Swapping side chains on a minibinder for Endonuclease VII

The target is Endonuclease VII, a phage enzyme that cuts branched DNA. Its site is mostly helical, with greasy side chains bordered by polar and charged ones. All structures and binding outcomes here are computed, with no affinity measurements behind them.

Target sequence: MGPTSRKMRNKMSHIKRTFGLEWDEYQALIKKQDNKCAICGEAETATVRGKVKELAVDHDHDTGKARGLLCSKCNVMIGMSQENPAILASAINYLDKYRVIL

Starting binder, 79 residues: MSELHRREIREMRESIRQMKERGYDPEDIAVAEDMLAVFEGNPPDQLAAAIEEWVKSYSESEKVIAAVVVAVAAYLASR

The two are predicted to dock like this:
């Protein structure tokens, strides 16, 4: 049994259960975004057990509709800002004004 | 540990609680928890260096995203 067949079925079920998104719809988003994050435009680099994780499905929690696929870092950014654009805008202005160097 | 630093940690915990409640991907919650651990494990005067080390493998654009997340935590704690 290939690892992808069982893990693929589990992933398909998780995406459907959690996000209401059929696997074909998920794959269509992958193709539309060229397997890259909708926010930063870069491929996912985070790994789980030595394998690059798949892009996360982002949803509008009010409507339940998928907005796009995000890399782990952008998804965490959205979540840590409590999905509030005003918080994100304020953080961006802070960085721009003071030029935080990491 | 300063009160601002304690508030940053408290706000990060609340954001993570909301992420769990909203069904965020477990791997992404784990990333958020790793970021929290960096804050919890480092006093304020060492935090910038610790974050720099944590993001060392990130691309330049990913480092900018990490900086935004750090600024969000600071904003929430100070608001």
């Amino acid at each position: 049994m290939g690892p992808t067949s069982r893990k693929m079925r589990n992933k398909m079920s998780h995406i459907k259960r959690t996000f209401g998104l059929e696997w074909d719809e998920y794959q269509a988003l992958i193709k539309k975004q060229d397997n890259k994050c909708a926010i930063c435009g870069e491929a996912e680099t985070a790994t789980v057990r030595g394998k690059v994780k798949e892009l996360a499905v982002d949803h509008d929690h009010d409507t339940g509709k998928a907005r796009g696929l995000l890399c782990s870092k952008c998804n965490v950014m959205i979540g840590m800002s409590q999905e509030n654009p005003a918080i994100l805008a304020s953080a961006i202005n802070y960085l721009d004004k003071y030029r935080v160097i990491l | 540990m300063s009160e601002l630093h304690r508030r940053e940690i408290r706000e990060m915990r609340e954001s993570i609680r909301q992420m769990k409640e909203r069904g965020y991907d477990p791997e992404d919650i784990a990333v958020a928890e790793d970021m929290l651990a960096v804050f919890e494990g480092n006093p304020p005067d060492q935090l910038a260096a610790a974050i720099e080390e944590w993001v060392k493998s990130y691309s330049e654009s990913e480092k900018v995203i990490a900086a935004v997340v750090v600024a969000v935590a600071a904003y929430l704690a100070s608001r």

Every swap is in the binder, and each design is built on and compared with the best design so far.

What's the likely effect of swapping arginine 22 to histidine and valine 72 to lysine?

Prediction: Likely a loss in binding. Arg22 rests against target His61, and Val72 against target Ser81, Ile87 and Ala91. The variant has no reliable placement. A charge in that largely greasy patch may be costly, though either swap could be responsible.

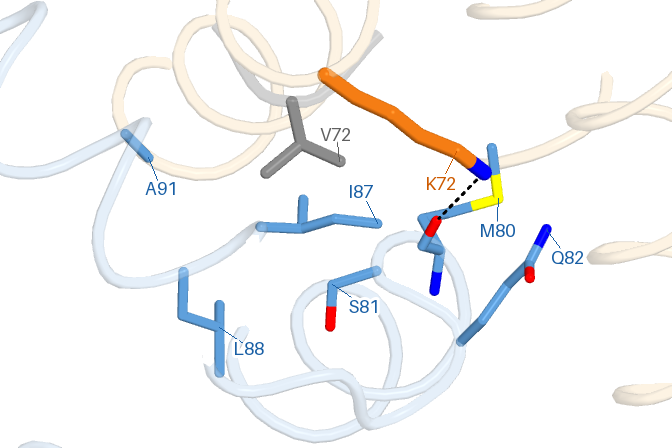
Valine 72 to lysine near target Ser81, Ile87 and Ala91, with the old side chain gray, the new one orange and target residues blue. Throughout, dashed lines are the polar contacts of just the one model drawn; a bond that most other predictions lack is treated as absent in the text.

Could you tell me whether tyrosine 24 to phenylalanine, with lysine 63 to tyrosine, improves affinity?

Prediction: No, affinity drops. Tyr24 lies against target Asn75 and Gly79 and hydrogen-bonds to Glu83, while Lys63 only grazes target Leu102. The new arrangement is uncertain, but phenylalanine lacks the hydroxyl for that bond.

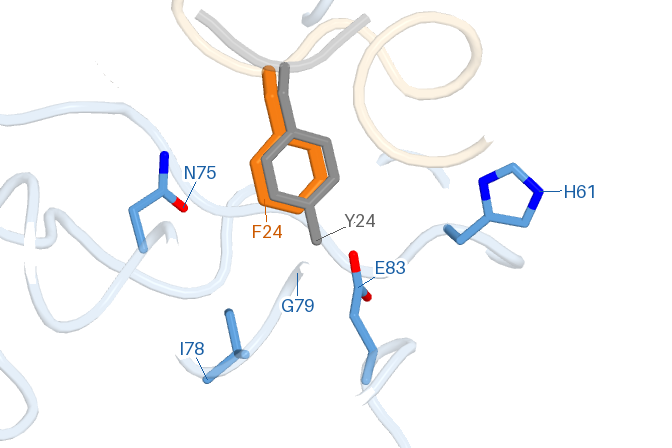
Tyrosine 24 to phenylalanine beside target Asn75, Gly79 and Glu83.

Does serine 15 to aspartate, with tyrosine 24 to phenylalanine, push affinity up or down?

Prediction: Down. Ser15 hydrogen-bonds to target Gln82 and the backbone of Met80, and aspartate cannot donate as a hydroxyl does. No dependable pose emerges. The Tyr24 hydroxyl is missing again, so the blame cannot be divided.

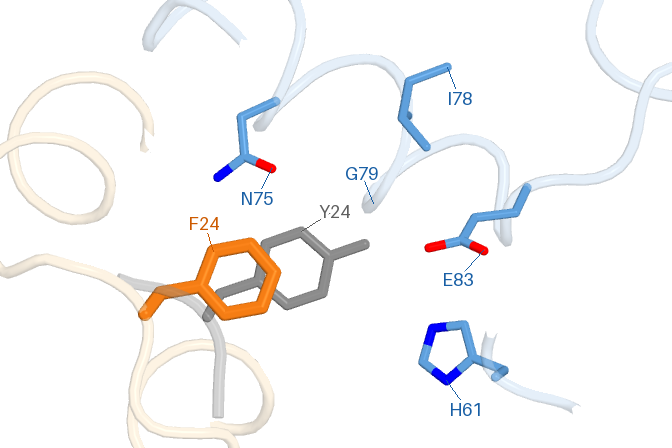
Tyrosine 24 to phenylalanine with target His61, Asn75 and Glu83.

Arginine 22 to methionine plus alanine 66 to glutamate: good idea or bad idea for binding?

Prediction: Bad idea; binding drops. The model cannot settle this binder on the target. Methionine removes the positive charge beside target His61, and glutamate adds a negative one where Ala66 brushes target Leu102. Either might matter.

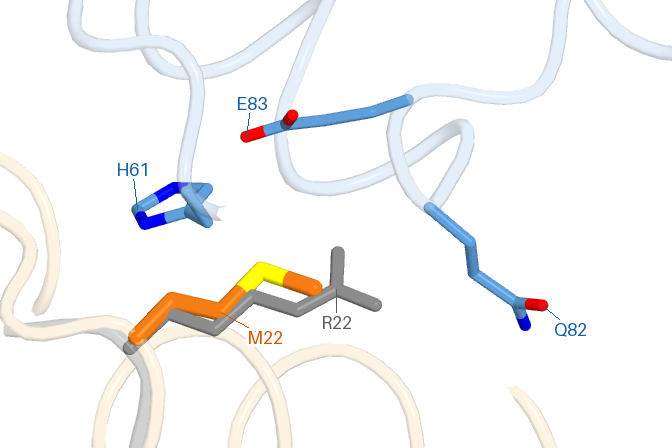
Arginine 22 to methionine near target His61, Gln82 and Glu83.

If the best design so far takes alanine 32 to valine, which way would binding move?

Prediction: Downward, most likely. Ala32, in the second helix, only just reaches target Val76 and Met80. This swap alone leaves the pose in doubt, suggesting little room for more bulk, even beside greasy neighbours.

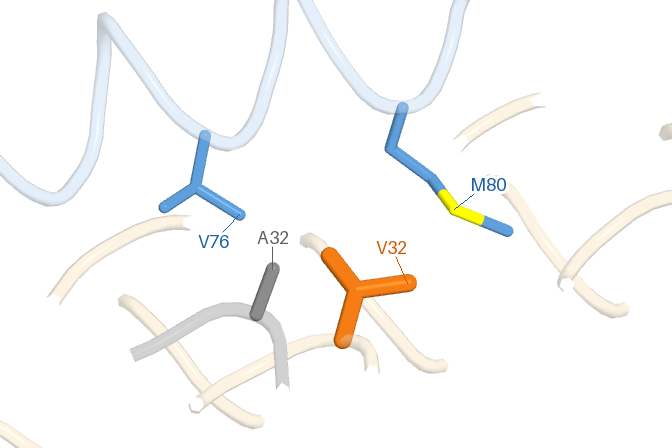
Alanine 32 to valine beside target Val76 and Met80.

If we swap arginine 22 to glutamate and glutamate 27 to lysine, should we expect improvement?

Prediction: No, expect a decline. Arg22 touches target His61, and Glu27 touches target Val48 and Lys53. The new contacts are unclear, but the reversals could put like charges near target Glu83 and Lys53, respectively.

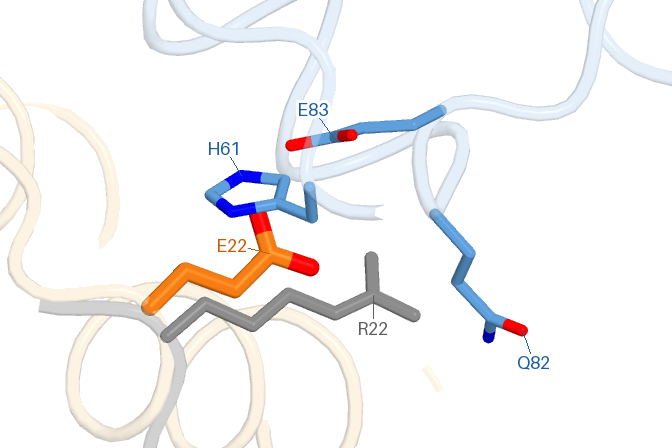
Arginine 22 to glutamate, overlaid on the earlier pose, near target His61 and Glu83.

What's the likely effect of glutamate 62 to glutamine?

Prediction: Likely a gain in binding. Glu62, in the fourth helix, makes a salt bridge to target Lys73 and a hydrogen bond to Thr45, but sits close to the negative Glu42. Neutral glutamine gives up both bonds and rests against Glu42 and Lys73. Relief of repulsion may outweigh the loss here. The swap is kept.

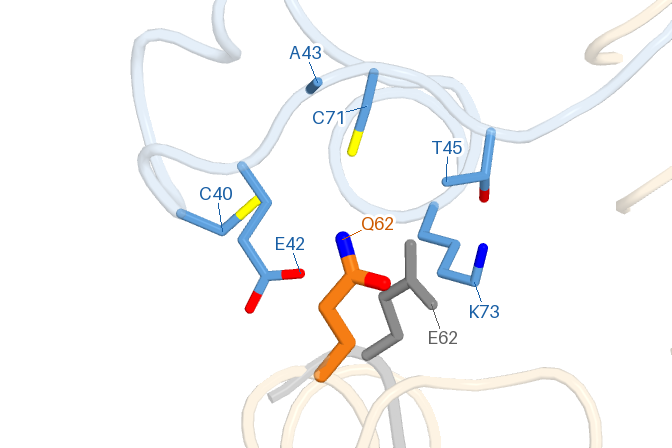
Glutamate 62 to glutamine among target Glu42, Thr45 and Lys73.

Would you say glutamate 14 to arginine, with serine 61 to valine, improves affinity?

Prediction: Yes, affinity improves. Val61 trades serine's hydrogen bond to target Glu42 for packing against Cys40 and Glu42. Arg14 skims target Gln82, where glutamate had no steady contact. Elsewhere, Ser15 loses its bond to target Gln82 and Met35 leaves target Val76. The added packing may help, but neither swap is tested alone. Both carry forward.

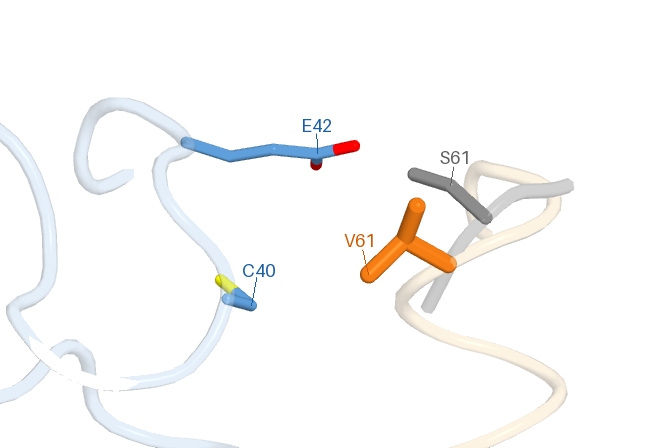
Serine 61 to valine beside target Cys40 and Glu42.

In your opinion, does serine 15 to tyrosine, with valine 31 to alanine, push affinity up or down?

Prediction: Down, and sharply, with no trustworthy pose. Ser15 fits against target Met80 and bonds to its backbone, where a ring may be too large. Alanine also shortens the side chain that covers target Val76.

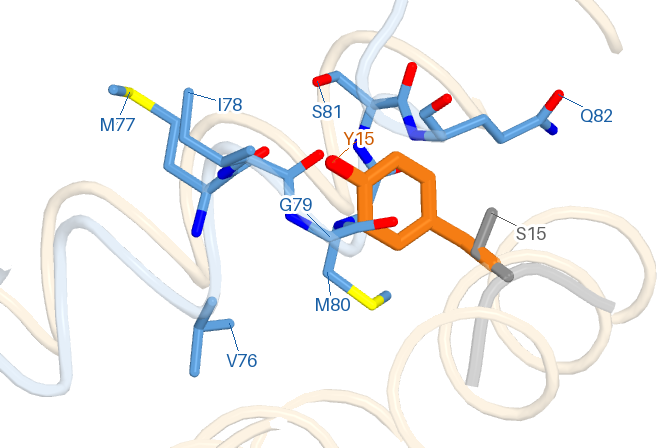
Serine 15 to tyrosine, overlaid on the earlier pose, near target Gly79, Met80 and Gln82.

Aspartate 25 to proline plus tyrosine 75 to valine: good or bad for binding?

Prediction: Good; affinity rises. Pro25 gives up a salt bridge to target Lys53 and lightly touches Ala56 and Asn75. Val75 keeps tyrosine's contacts with target Ile87 and Ser90 and adds Ala91, while Ser15 regains its bond to target Gln82. A stiffer loop or a closer helix fit could explain the gain. Both swaps stay.

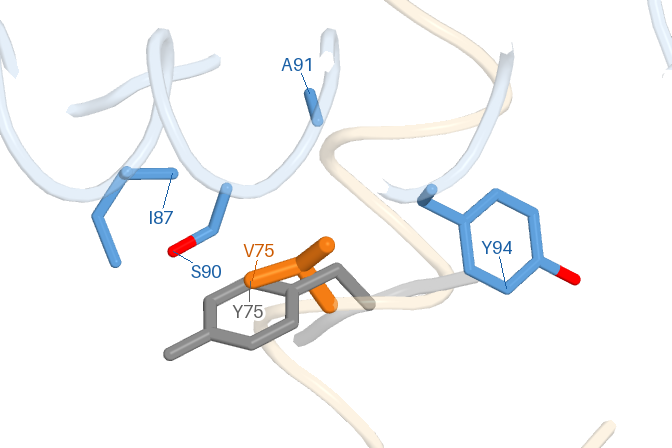
Tyrosine 75 to valine against target Ile87, Ser90 and Ala91.

Suppose the binder takes alanine 32 to methionine and lysine 63 to methionine. Which way would binding move?

Prediction: Steeply downward, most likely. Position 63 has no steady target contact either way. Met32 reaches target Val76 as well as Met80, and Val72 gains Met80 too. However, Ser15 loses both hydrogen bonds and Ile16 comes off target Met80. The extra bulk may pry the first helix away.

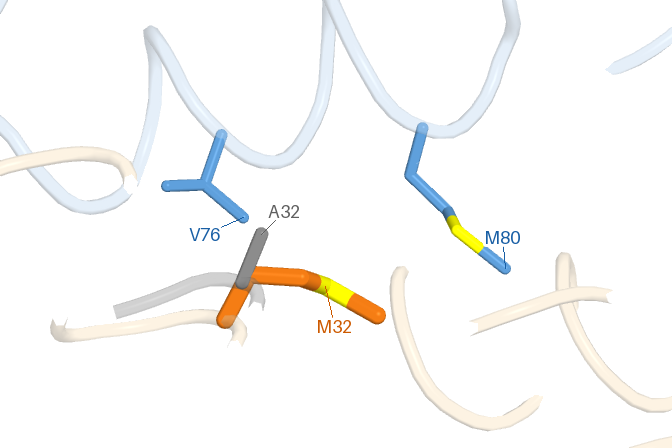
Alanine 32 to methionine beside target Val76 and Met80.

With glutamate 27 to tyrosine and proline 43 to aspartate, should we expect the binder to improve?

Prediction: Yes, improvement is expected. Glu27 touches target Val48 and Lys53, whereas Tyr27 spreads across Ala46, Lys53 and Ser72. Position 43 stays clear of the target. The broad ring is the more obvious explanation, though an indirect effect of Asp43 is possible. Both are retained.

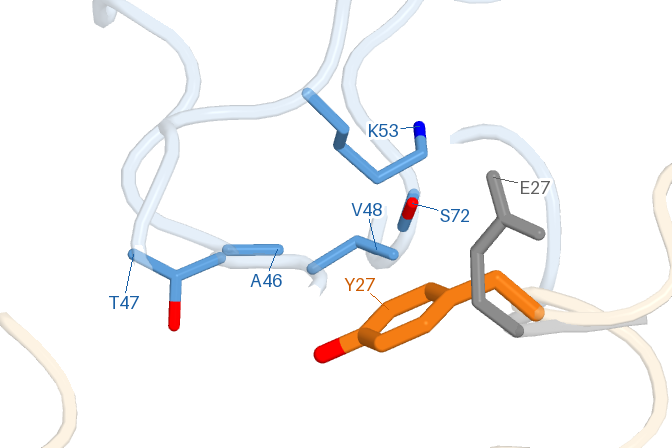
Glutamate 27 to tyrosine among target Ala46, Val48, Lys53 and Ser72.

What's the likely effect of arginine 14 to glutamate and glutamine 62 to glutamate?

Prediction: Likely no real change. Either residue at 14 just brushes target Gln82. Glu62 restores both the salt bridge to target Lys73 and the repulsion from Glu42. Elsewhere, Gln18 and Arg79 gain bonds to target Gln82, Val75 gains target Ile87, and Ala74 loses target Tyr94. These shifts may cancel, so glutamine's advantage could depend on context. Arg14 and Gln62 remain.

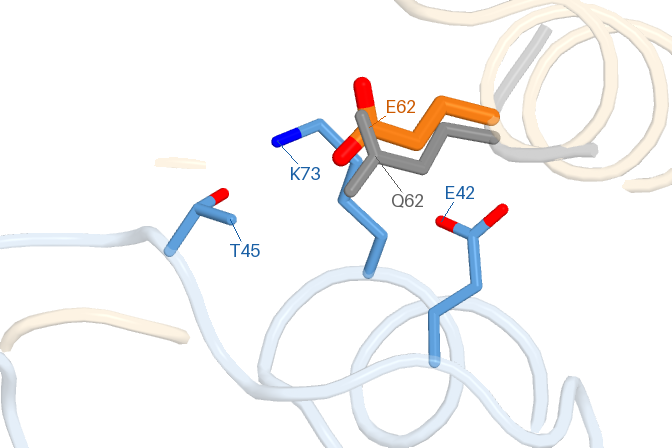
Glutamine 62 to glutamate near target Glu42, Thr45 and Lys73.

Can you tell me whether glutamine 62 to phenylalanine, with leucine 76 to aspartate, improves affinity?

Prediction: No, affinity drops heavily. Phe62 still leans on target Lys73, but Asp76 abandons leucine's contact with target Ile87. Despite new contacts elsewhere, binder Tyr58, Ser59 and Val61 lose their holds on target Lys73, Glu42 and Cys40, respectively. Replacing a greasy contact with a charge is a plausible cause, though the ring may contribute.

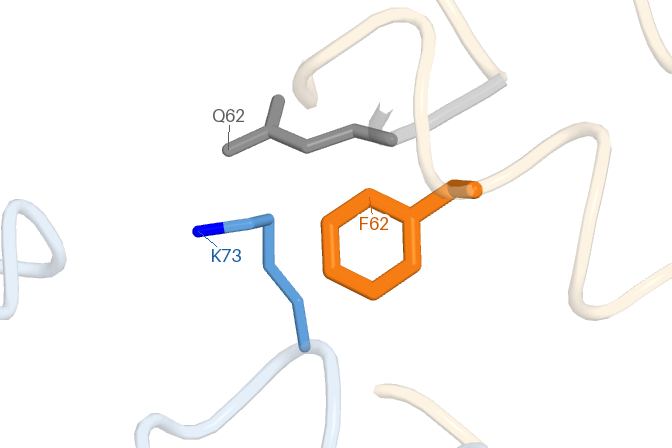
Glutamine 62 to phenylalanine beside target Lys73, with the old binder overlaid on the new pose.

Would isoleucine 16 to leucine, with tyrosine 24 to arginine, push affinity up or down?

Prediction: Far down, and the binder's placement becomes unreliable. Ile16 sits against target Met80, and leucine branches differently. Arginine could in principle pair with target Glu83, but it lacks the ring that Tyr24 lays over Asn75 and Gly79, perhaps the greater disruption.

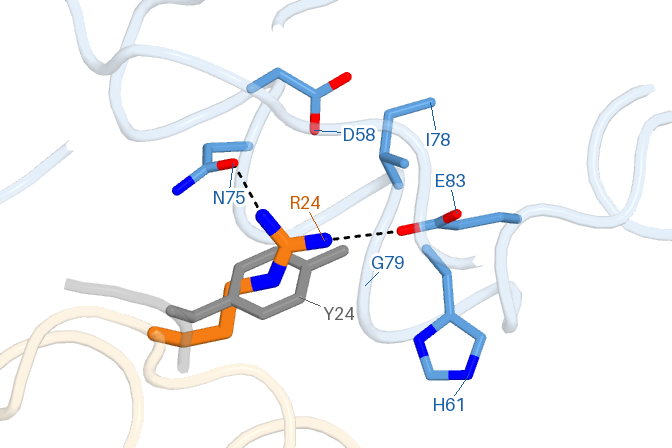
Tyrosine 24 to arginine near target Asn75, Gly79 and Glu83.

Aspartate 28 to asparagine: good idea or bad idea for binding?

Prediction: Very bad idea; binding falls a long way. Asp28 hydrogen-bonds to target Ser72 and Asn75. Asparagine is nearly the same size, yet yields no convincing pose. The site seems to need the carboxylate, for its charge or its two accepting oxygens.

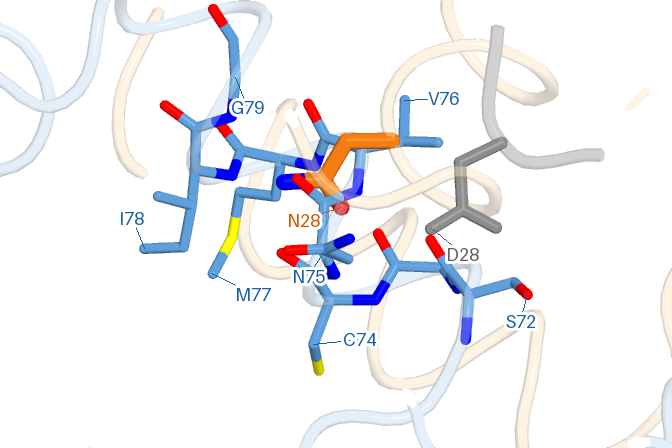
Aspartate 28 to asparagine, overlaid on the earlier pose, near target Ser72 and Asn75.

If the binder acquires tyrosine 27 to phenylalanine and alanine 32 to proline, where would binding go?

Prediction: Most likely far downward, with the pose unresolved. Phenylalanine keeps the ring that meets target Ala46, Lys53 and Ser72, losing only the hydroxyl. Proline may be the larger problem, since it can distort the helix where Ala32 grazes target Val76 and Met80.

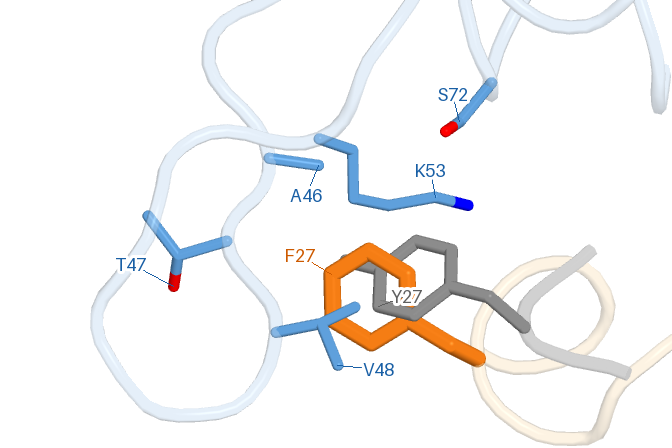
Tyrosine 27 to phenylalanine near target Ala46, Lys53 and Ser72.

If we introduce arginine 14 to isoleucine and aspartate 28 to glycine, should we expect improvement?

Prediction: No, expect a large decline. The model finds no firm placement. Arg14 hardly meets target Gln82, whereas glycine removes the side chain bonding to target Ser72 and Asn75. Given the asparagine result, position 28 is the likelier cause.

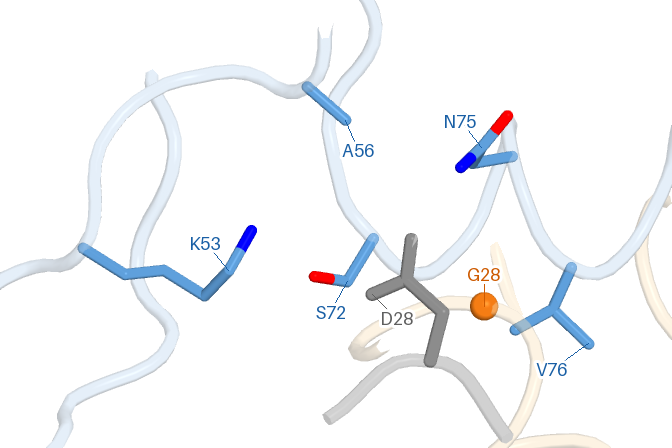
Aspartate 28 to glycine, overlaid on the earlier pose, near target Lys53, Ser72 and Asn75.

The best design overall carries Arg14, Pro25, Tyr27, Asp43, Val61, Gln62 and Val75. It is predicted to bind far better than the start, with a confidently modelled interface.

Final sequence: MSELHRREIREMRRSIRQMKERGYPPYDIAVAEDMLAVFEGNDPDQLAAAIEEWVKSYSEVQKVIAAVVVAVAAVLASR

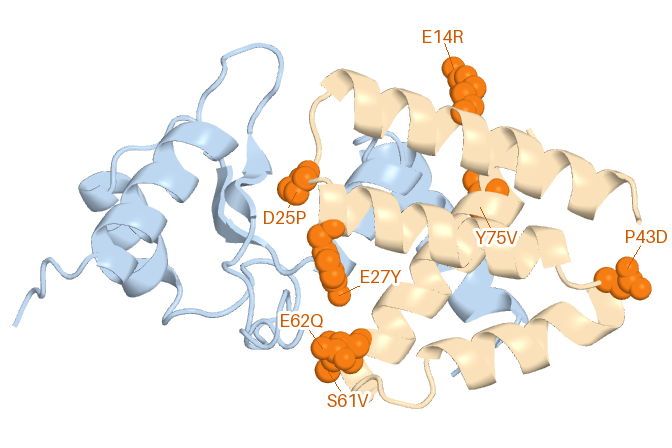
The final complex, target pale blue and binder pale orange, with side chains that differ from the start as orange spheres.

The predictions favor a greasy core. Binder Met12, Ile16 and Met19 gather around target Met80, and Val31 covers target Val76. Along the fourth helix, Ile65, Val68, Val69, Ala71, Val72, Val75 and Leu76 cover a surface that includes target Met77, Ile87, Ala91 and Leu95.

Around that core they favor precise polar partners: aspartate at 28 for target Ser72 and Asn75, serine at 15 for the target's Met80 backbone and Gln82, and Tyr24 and Arg22 for target Glu83. At the edges, the favored designs have tyrosine at 27, valine at 61 and glutamine at 62, though glutamate there comes out level when paired with Glu14.

The clearest things to avoid, each tested alone, are neutralizing Asp28 and enlarging Ala32. Paired swaps also argue, less directly, against charges at 72 and 76 and against replacing Ser15, Arg22 or Tyr24.